Sequence variants of a minibinder against a Prevotellaceae ferric uptake regulation protein

The target is a ferric uptake regulation protein from Prevotellaceae, a member of a family of metal-responsive transcriptional regulators. All structures and outcomes here are computed predictions, with nothing measured at the bench.

The target sequence, possibly one domain of the full protein, is: MAREETQRAYDVLNKFLKSDNHRKTPERYAVLDAIYSMDSLFTMDALNEALNEKRFRVSRATLYNCMNLFLKLGLVVRHHLQDAIVYEAAFSAQGYVRLICRMCGRVTELKNLELEKTIGEMKISRFRKDNFTLYLYGVCGKCQSKKIR

The 93-residue starting minibinder is: GFKRRVQALLNTMDRFYEEYGEEFDNDDFYETMDDAEEILEAMLEGKPISEKEVKRVLYLMRQHAKEMSGSMRAKFEAIIATFEALANAYLNQ

Predicted starting complex, target first:
């Protein structure tokens, strides 16, 4: 079942590929679909395993080529945790403040109306604001409790 | 051992893509690196590799290196040198 975020991501990719006369490849769409099917932050290894489960194996070079394109297009976000580099689907994260634990990768979402008002009132010349996401990196309560022990 | 060195090169290539991939958007580069990875994976599996393909991939990697500069080029040239050394050692066994 196609989710609205996944269809929006396909629309962005299709528009880019058509406008620049780039080759469409099954690998690009398969990787994008796998990314938007992930439920949480993921590593490249986890993404590769997800593709293998769908019987769509690709090389590491192909994964990074796709990821770089998707980062450029705003379809994915990269996070540097303490011990890993992880990614997530960008359109799945929009509209919230996301708290990311640098120790365990736990994500908590919250809504902040004062922040939304502040951003909405910003005057930005010759720029249409469509959306925002704010990422806060820190240490969650569970990880803080482990350190105290 | 030899397989550990092959895997280390694959890991180095992963780090290279992560660090520099956004600085160049060149589908031909990634196709060349696909071919390099295929050769390295064959070595890990103990399968035969083609000397002609090794030479072709090395030629293409060197052409891509000419489009790079600074520390990016230095790191990629080190990858090329390691790839060549491993492939030659494998072909000569």
């Amino acid at each position: 079942m196609a989710r609205e975020e996944t269809q929006r991501a396909y629309d962005v990719l299709n528009k880019f590929l058509k406008s620049d006369n780039h080759r469409k490849t099954p690998e690009r769409y398969a990787v994008l679909d796998a990314i938007y099917s992930m439920d949480s932050l993921f590593t490249m290894d986890a993404l590769n395993e997800a593709l293998n489960e769908k019987r769509f194996r690709v090389s590491r070079a192909t994964l990074y080529n796709c990821m770089n394109l998707f980062l450029k297009l705003g379809l994915v976000v990269r996070h540097h945790l303490q011990d890993a580099i992880v990614y997530e689907a960008a359109f799945s994260a929009q509209g919230y403040v996301r708290l990311i634990c640098r120790m365990c990768g736990r994500v908590t979402e919250l809504k902040n109306l004062e922040l939304e008002k502040t951003i909405g009132e910003m005057k930005i010349s010759r720029f249409r604001k469509d959306n925002f996401t704010l990422y806060l990196y820190g240490v969650c309560g569970k990880c803080q409790s482990k350190k105290i022990r | 051992g030899f397989k550990r060195r092959v895997q280390a090169l694959l890991n180095t290539m992963d780090r290279f893509y992560e660090e520099y991939g956004e600085e160049f958007d060149n589908d031909d580069f990634y196709e060349t690196m696909d071919d390099a990875e295929e050769i390295l994976e064959a070595m890990l599996e103990g399968k035969p590799i083609s000397e002609k393909e090794v030479k072709r991939v090395l030629y293409l990697m060197r052409q891509h290196a000419k489009e790079m500069s600074g520390s990016m080029r230095a790191k990629f040239e080190a990858i090329i040198a390691t790839f060549e050394a491993l492939a030659n050692a494998y072909l000569n066994q």

The site centres on the target's largely helical stretch from Ser59 to Lys72, with Arg78, Ile85 and Tyr87 contributed by strands and Arg23, Lys24 and Arg28 from earlier in the chain. It is a basic surface with some aromatic and aliphatic character, which the binder meets with its first two helices and the loop between them. Each step puts one mutation into the current lead, initially the starting design, and is judged against that lead.

Step 1 is p.Asp25Glu, and predicted affinity for this variant goes down. Asp25, in the binder's loop, forms a salt bridge with target Lys72. The glutamate variant has no reliable modelled pose, so its contacts are unknown. Since the charge is unchanged, the extra methylene may be a poor match for the spacing or the loop's shape. Asp25 stays.

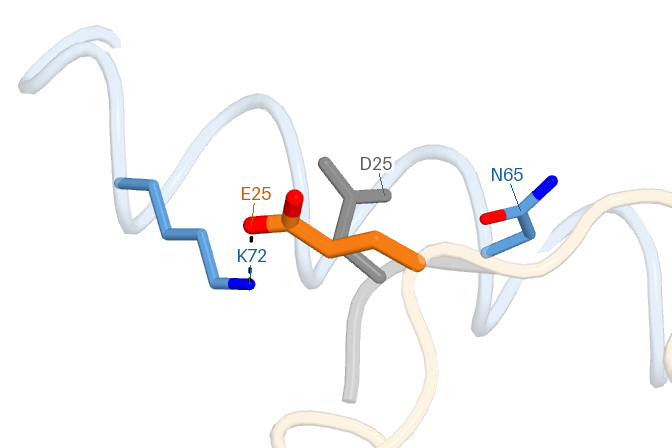
Close-up of p.Asp25Glu, with the old side chain in gray, the new one in orange, and target Asn65 and Lys72 in blue. These views use one predicted model apiece and draw its polar contacts as dashes; only those that persist from model to model count as bonds in the text.

Step 2 is p.Tyr30Phe, which, per the model, probably lowers affinity for the target. Tyr30, on the binder's second helix, rests against target Ala61 and Asn65 and hydrogen bonds to Asn68. Phenylalanine keeps the ring and drops the hydroxyl, and this variant cannot be placed with confidence. The hydroxyl plausibly suits these polar neighbours, and tyrosine is kept.

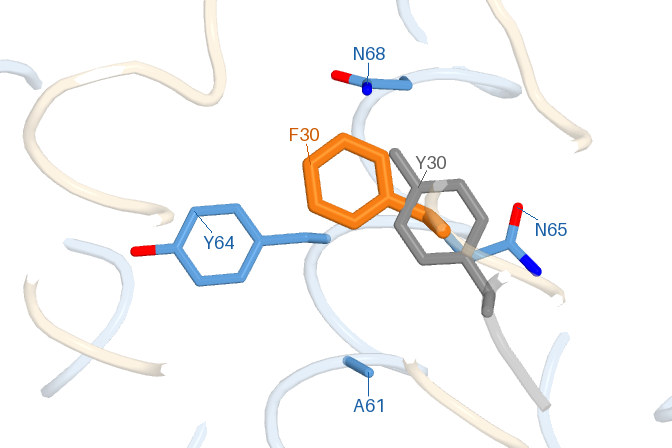
The p.Tyr30Phe mutation beside target Ala61, Tyr64, Asn65 and Asn68.

Step 3 is p.Glu37Val, and for this binder it is predicted to hinder binding severely. Glu37, further along the second helix, lies against target Arg60 and Ala61 and hydrogen bonds to their backbone. Those residues begin a helix, where exposed amide NH groups welcome a carboxylate. Valine's side chain cannot accept such bonds, a likely reason for the drop, although the variant gives no dependable pose to inspect. The lead is unchanged.

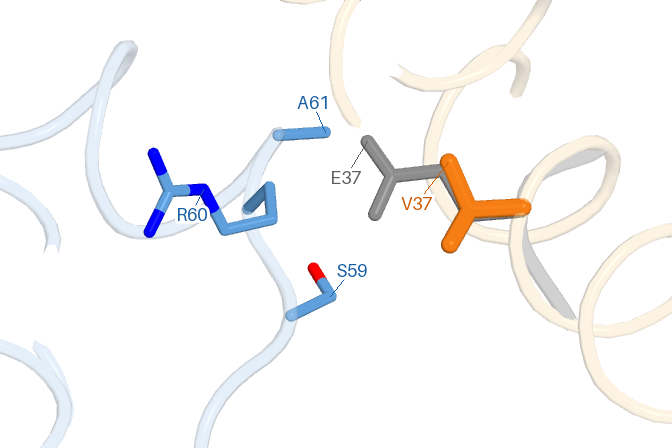
The p.Glu37Val variant laid onto the earlier design's pose, with target Ser59, Arg60 and Ala61.

Step 4, p.Tyr17Ala, comes back with computed affinity down. Tyr17, on the binder's first helix, covers target Arg60, Ala61 and Tyr64. How the alanine variant would sit is uncertain, but a methyl group presumably leaves much of that surface uncovered. The lead keeps its tyrosine.

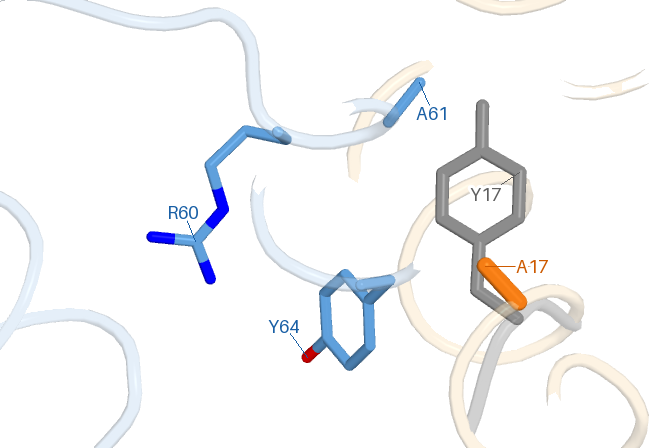
The p.Tyr17Ala variant superimposed on the earlier design's pose, with target Arg60, Ala61 and Tyr64.

Step 5 is p.Glu31Asp, and its modelled affinity appears higher than that of the current lead. Glu31, on the binder's second helix, only grazes target Arg23, whereas aspartate forms salt bridges with both Arg23 and Lys24. The shorter side chain seems to hold the same charge in a better place for this basic target loop, with less flexibility to give up. This variant becomes the lead.

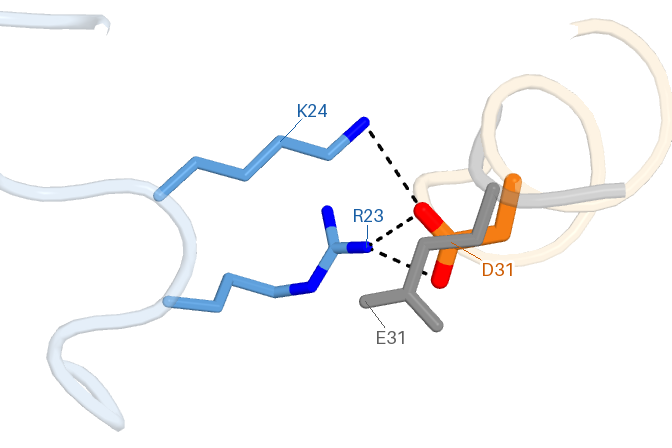
The p.Glu31Asp mutation with target Arg23 and Lys24.

Step 6 is p.Gly21Leu, and predicted affinity goes up. Gly21, in the binder's loop, offers only a backbone hydrogen bond to target Asn68. Leucine keeps that bond and nestles among target Tyr64, Met67, Asn68, Leu71 and Tyr87. Burying this largely hydrophobic patch is the likely benefit. Elsewhere, binder Tyr30 loses its hydrogen bond to target Asn68 but gains contact with Tyr64, binder Asp25 settles against target Lys72, and binder Asp14 comes near the like charge of target Asp45. The lead is now p.Gly21Leu/p.Glu31Asp.

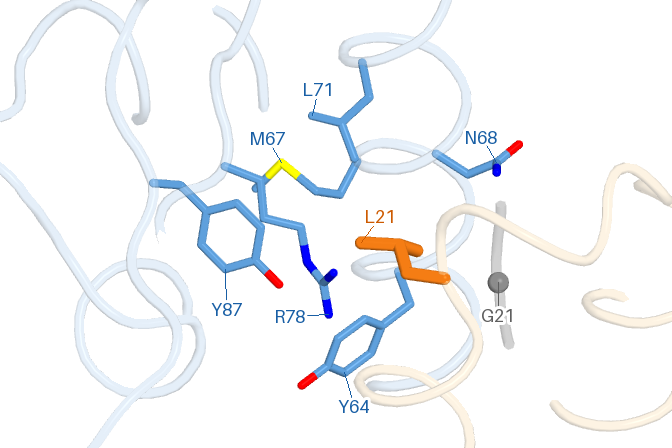
The p.Gly21Leu mutation among target Tyr64, Met67, Asn68, Leu71, Arg78 and Tyr87.

Step 7 is p.Asp14Ala, which, according to the model, probably does not alter affinity. Asp14, on the binder's first helix, pairs with target Arg60 but also sits near target Asp45. Alanine simply touches Arg60, while binder Asp34 picks up a hydrogen bond to target Thr62. Removing an attraction and a repulsion together may roughly cancel out. The mutation is not carried forward.

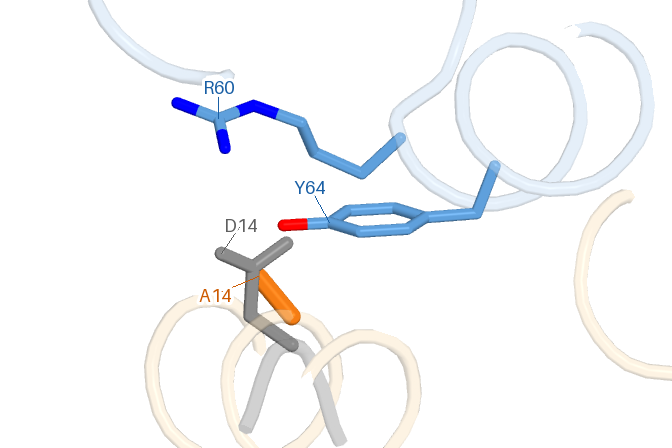
The p.Asp14Ala mutation next to target Arg60 and Tyr64.

Step 8 is p.Glu37Leu, and in this binder it is expected to hinder binding greatly. Glutamate's hydrogen bonds to the backbone of target Arg60 and Ala61 disappear, and leucine only brushes Ser59 and Arg60. Binder Tyr17 also loses contact with target Arg60. Taken with valine, this suggests that the start of the target helix needs a hydrogen bond acceptor, which hydrophobic bulk cannot replace. Glu37 stays.

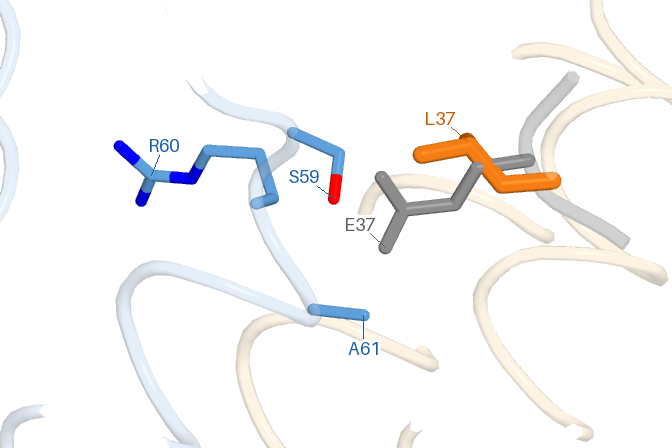
The p.Glu37Leu mutation with target Ser59, Arg60 and Ala61.

Step 9, p.Glu18Lys, registers as sharply down in computed affinity. Glu18, on the binder's first helix, lies against target Tyr64 and Ile85, hydrogen bonds to Tyr87 and has a backbone hydrogen bond with Arg78. Lysine retains only the Tyr64 contact, and binder Leu21 loses its backbone bond to target Asn68. A positive charge is probably unwelcome near target Arg78, and a new salt bridge from binder Asp28 to target Arg23 evidently does not compensate. The lead stands.

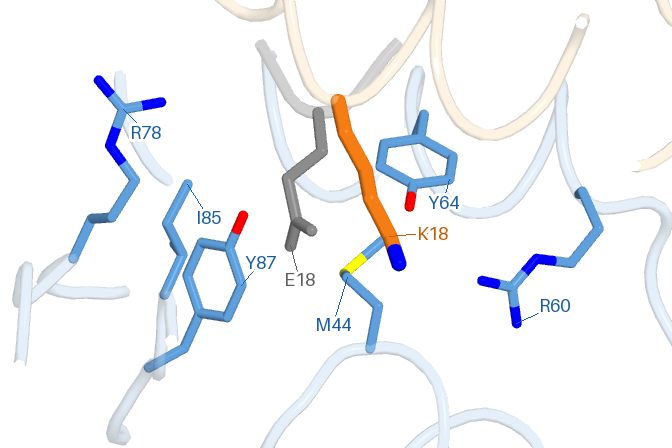
The p.Glu18Lys mutation with target Met44, Arg60, Tyr64, Arg78, Ile85 and Tyr87.

Step 10 is p.Glu18Phe, whose modelled affinity appears far lower than the current lead's. The ring still touches target Tyr64 and Ile85, but the hydrogen bonds with Tyr87 and Arg78 are gone. Binder Leu21 also loses its contact with target Met67 and its backbone bond to Asn68, which now bonds to binder Glu22. Phenylalanine is neutral, so charge reversal is unlikely to be the whole story at this position. It is not kept.

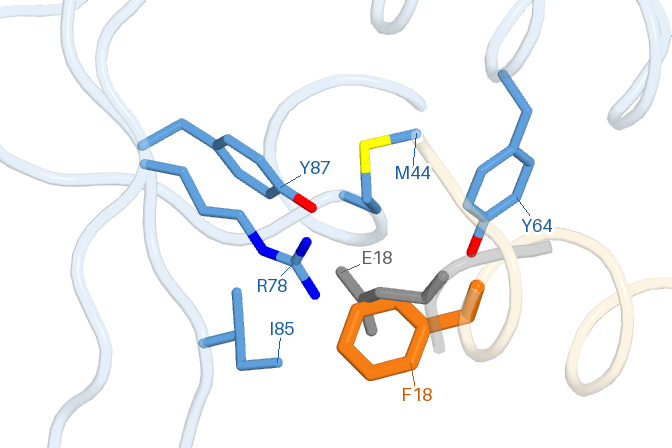
The p.Glu18Phe mutation amid target Met44, Tyr64, Arg78, Ile85 and Tyr87.

Step 11 is p.Asp14Val, and predicted affinity stays about the same. Valine exchanges the salt bridge to target Arg60 and the proximity to Asp45 for packing against Arg60 and Tyr64. Binder Glu22 also loses its salt bridge with target Arg78. As with alanine, binder position 14 seems to accept a small nonpolar residue without net gain, and the lead keeps aspartate.

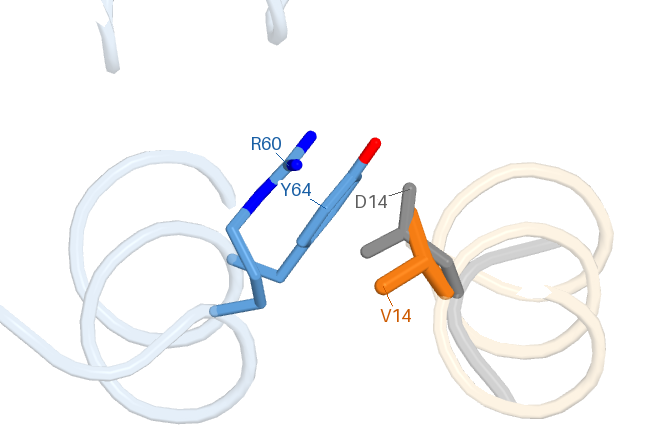
The p.Asp14Val mutation beside target Arg60 and Tyr64.

Step 12 is p.Glu18Leu, which, per the model, probably lowers affinity a great deal. Leucine preserves the packing against target Tyr64 and Ile85, and even the backbone bond with Arg78, but cannot hydrogen bond to Tyr87. Binder Leu21 loses contact with target Tyr87 and its backbone bond to Asn68. New hydrogen bonds from binder Asp14 and Asp25, to target Tyr64 and Asn68 respectively, do not rescue it. The missing carboxylate is the likeliest cause, and glutamate stays.

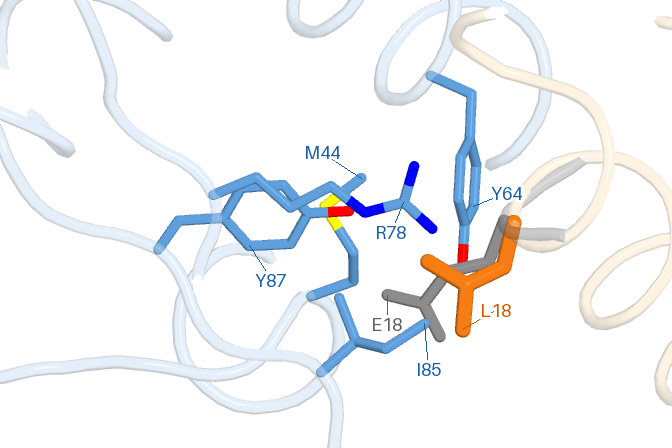
The p.Glu18Leu mutation with target Met44, Tyr64, Arg78, Ile85 and Tyr87.

Step 13 is p.His64Phe, and for this binder it is predicted to be binding-neutral. This position is on the binder's third helix, where neither histidine nor phenylalanine makes lasting contact with the target. The backbone bond to target Asn68 shifts from binder Leu21 to Glu22, with no evident consequence. The lead does not change.

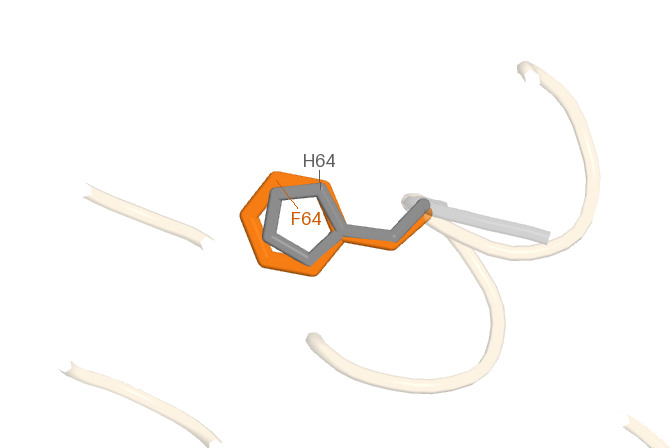
The p.His64Phe mutation, with no target residue near enough to be drawn.

Step 14, p.Tyr17Phe, comes back essentially flat in computed affinity. Phenylalanine still lies against target Ala61 and Tyr64, though it loses Arg60, and binder Asp14 gains a hydrogen bond to target Tyr64. Read alongside the alanine variant, made in an earlier lead, this suggests that the ring matters more here than the hydroxyl. Tyr17 remains.

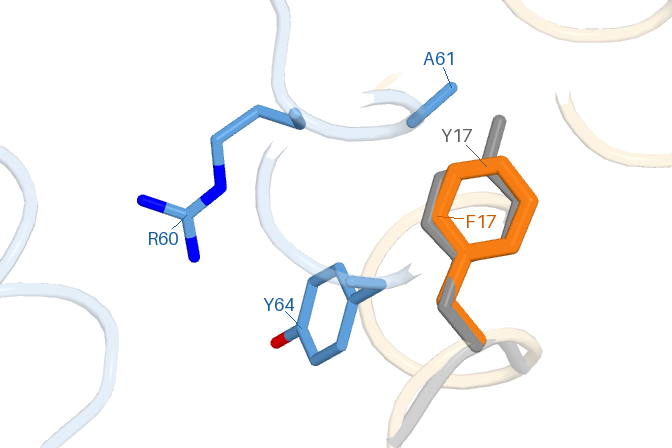
The p.Tyr17Phe mutation against target Arg60, Ala61 and Tyr64.

Step 15 is p.Leu21Ile, and its modelled affinity seems higher than the current lead's. Isoleucine keeps all of leucine's partners, including the backbone bond to target Asn68, and also reaches Arg78. Binder Glu22 gives up its salt bridge with that arginine, which now pairs with binder Glu18. Binder Phe24 gains a backbone hydrogen bond to target Lys72, and binder Tyr30 gains contact with target Asn68. The two side chains are isomers, so the benefit probably comes from shape, with branching nearer the backbone seating the loop better. Ile21 is carried forward with Asp31.

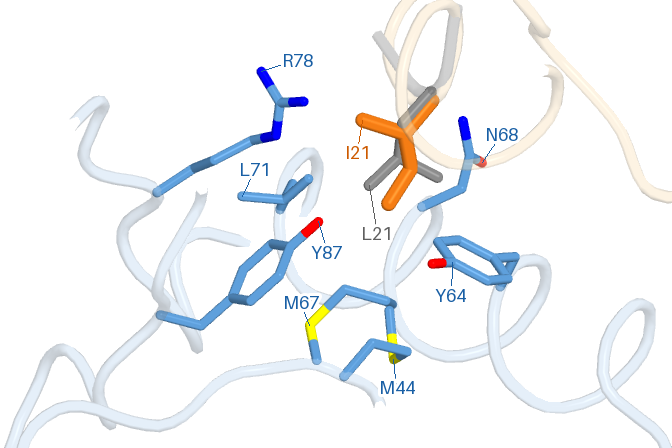
The p.Leu21Ile mutation among target Met44, Tyr64, Met67, Asn68, Leu71, Arg78 and Tyr87.

Step 16 is p.Glu18Lys, now in the Ile21 background, and predicted affinity goes down steeply. In this lead, binder Glu18 hydrogen bonds to target Tyr64 and Tyr87, touches Ile85 and forms the salt bridge with Arg78. Lysine keeps only packing against Tyr64, and binder Ile21 loses contact with target Arg78 and Tyr87. Binder Glu22 regains its bridge to the arginine, but apparently cannot stand in for an acid at position 18. The mutation is dropped.

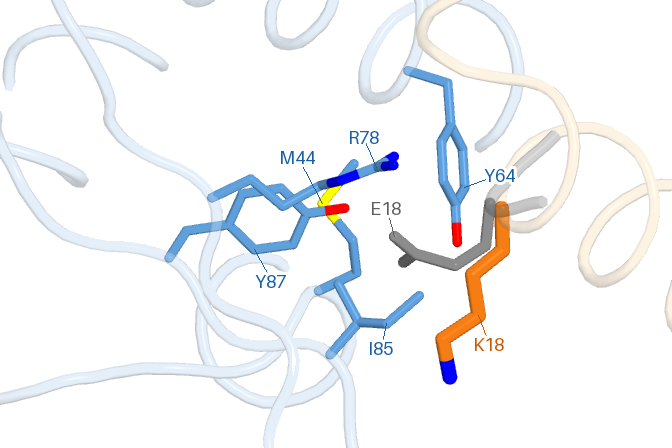
The p.Glu18Lys mutation shown with target Met44, Tyr64, Arg78, Ile85 and Tyr87.

The best design of the series is p.Gly21Ile/p.Glu31Asp, with a confidently modelled interface and predicted binding far better than that of the start. Its sequence is: GFKRRVQALLNTMDRFYEEYIEEFDNDDFYDTMDDAEEILEAMLEGKPISEKEVKRVLYLMRQHAKEMSGSMRAKFEAIIATFEALANAYLNQ

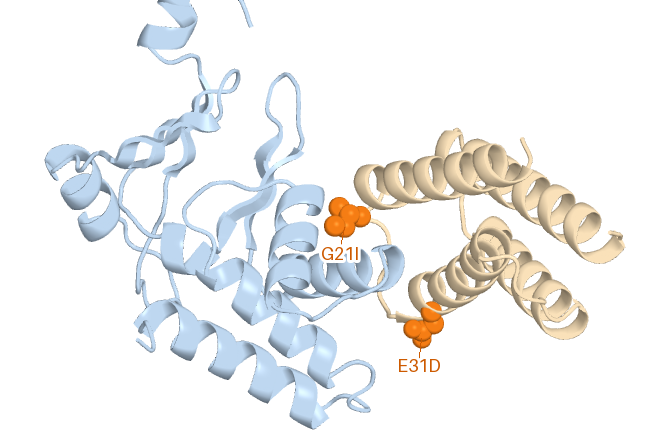
The whole final complex, with the target in pale blue, the binder in pale orange and the side chains that differ from the start as orange spheres.

For this target, the predictions favor a binder with well-placed acids around a compact hydrophobic contact. Binder Glu18 and Glu37 are the most sensitive positions tested, the first engaging target Tyr64, Arg78 and Tyr87, and the second the backbone of target Arg60 and Ala61. Binder position 21 wants an aliphatic side chain for the patch around target Met67 and Leu71, with isoleucine ahead of leucine and leucine ahead of glycine. Either tyrosine or phenylalanine serves at binder position 17, while tyrosine is preferred at 30, at least in the starting background. At binder positions 25 and 31, aspartate ranks above glutamate, so length appears to matter even at equal charge.

The predictions argue against hydrophobic replacements for binder Glu18 or Glu37, lysine at 18, and removing the ring at 17. Binder positions 14 and 64 tolerate the substitutions tried, but show no predicted gain from them.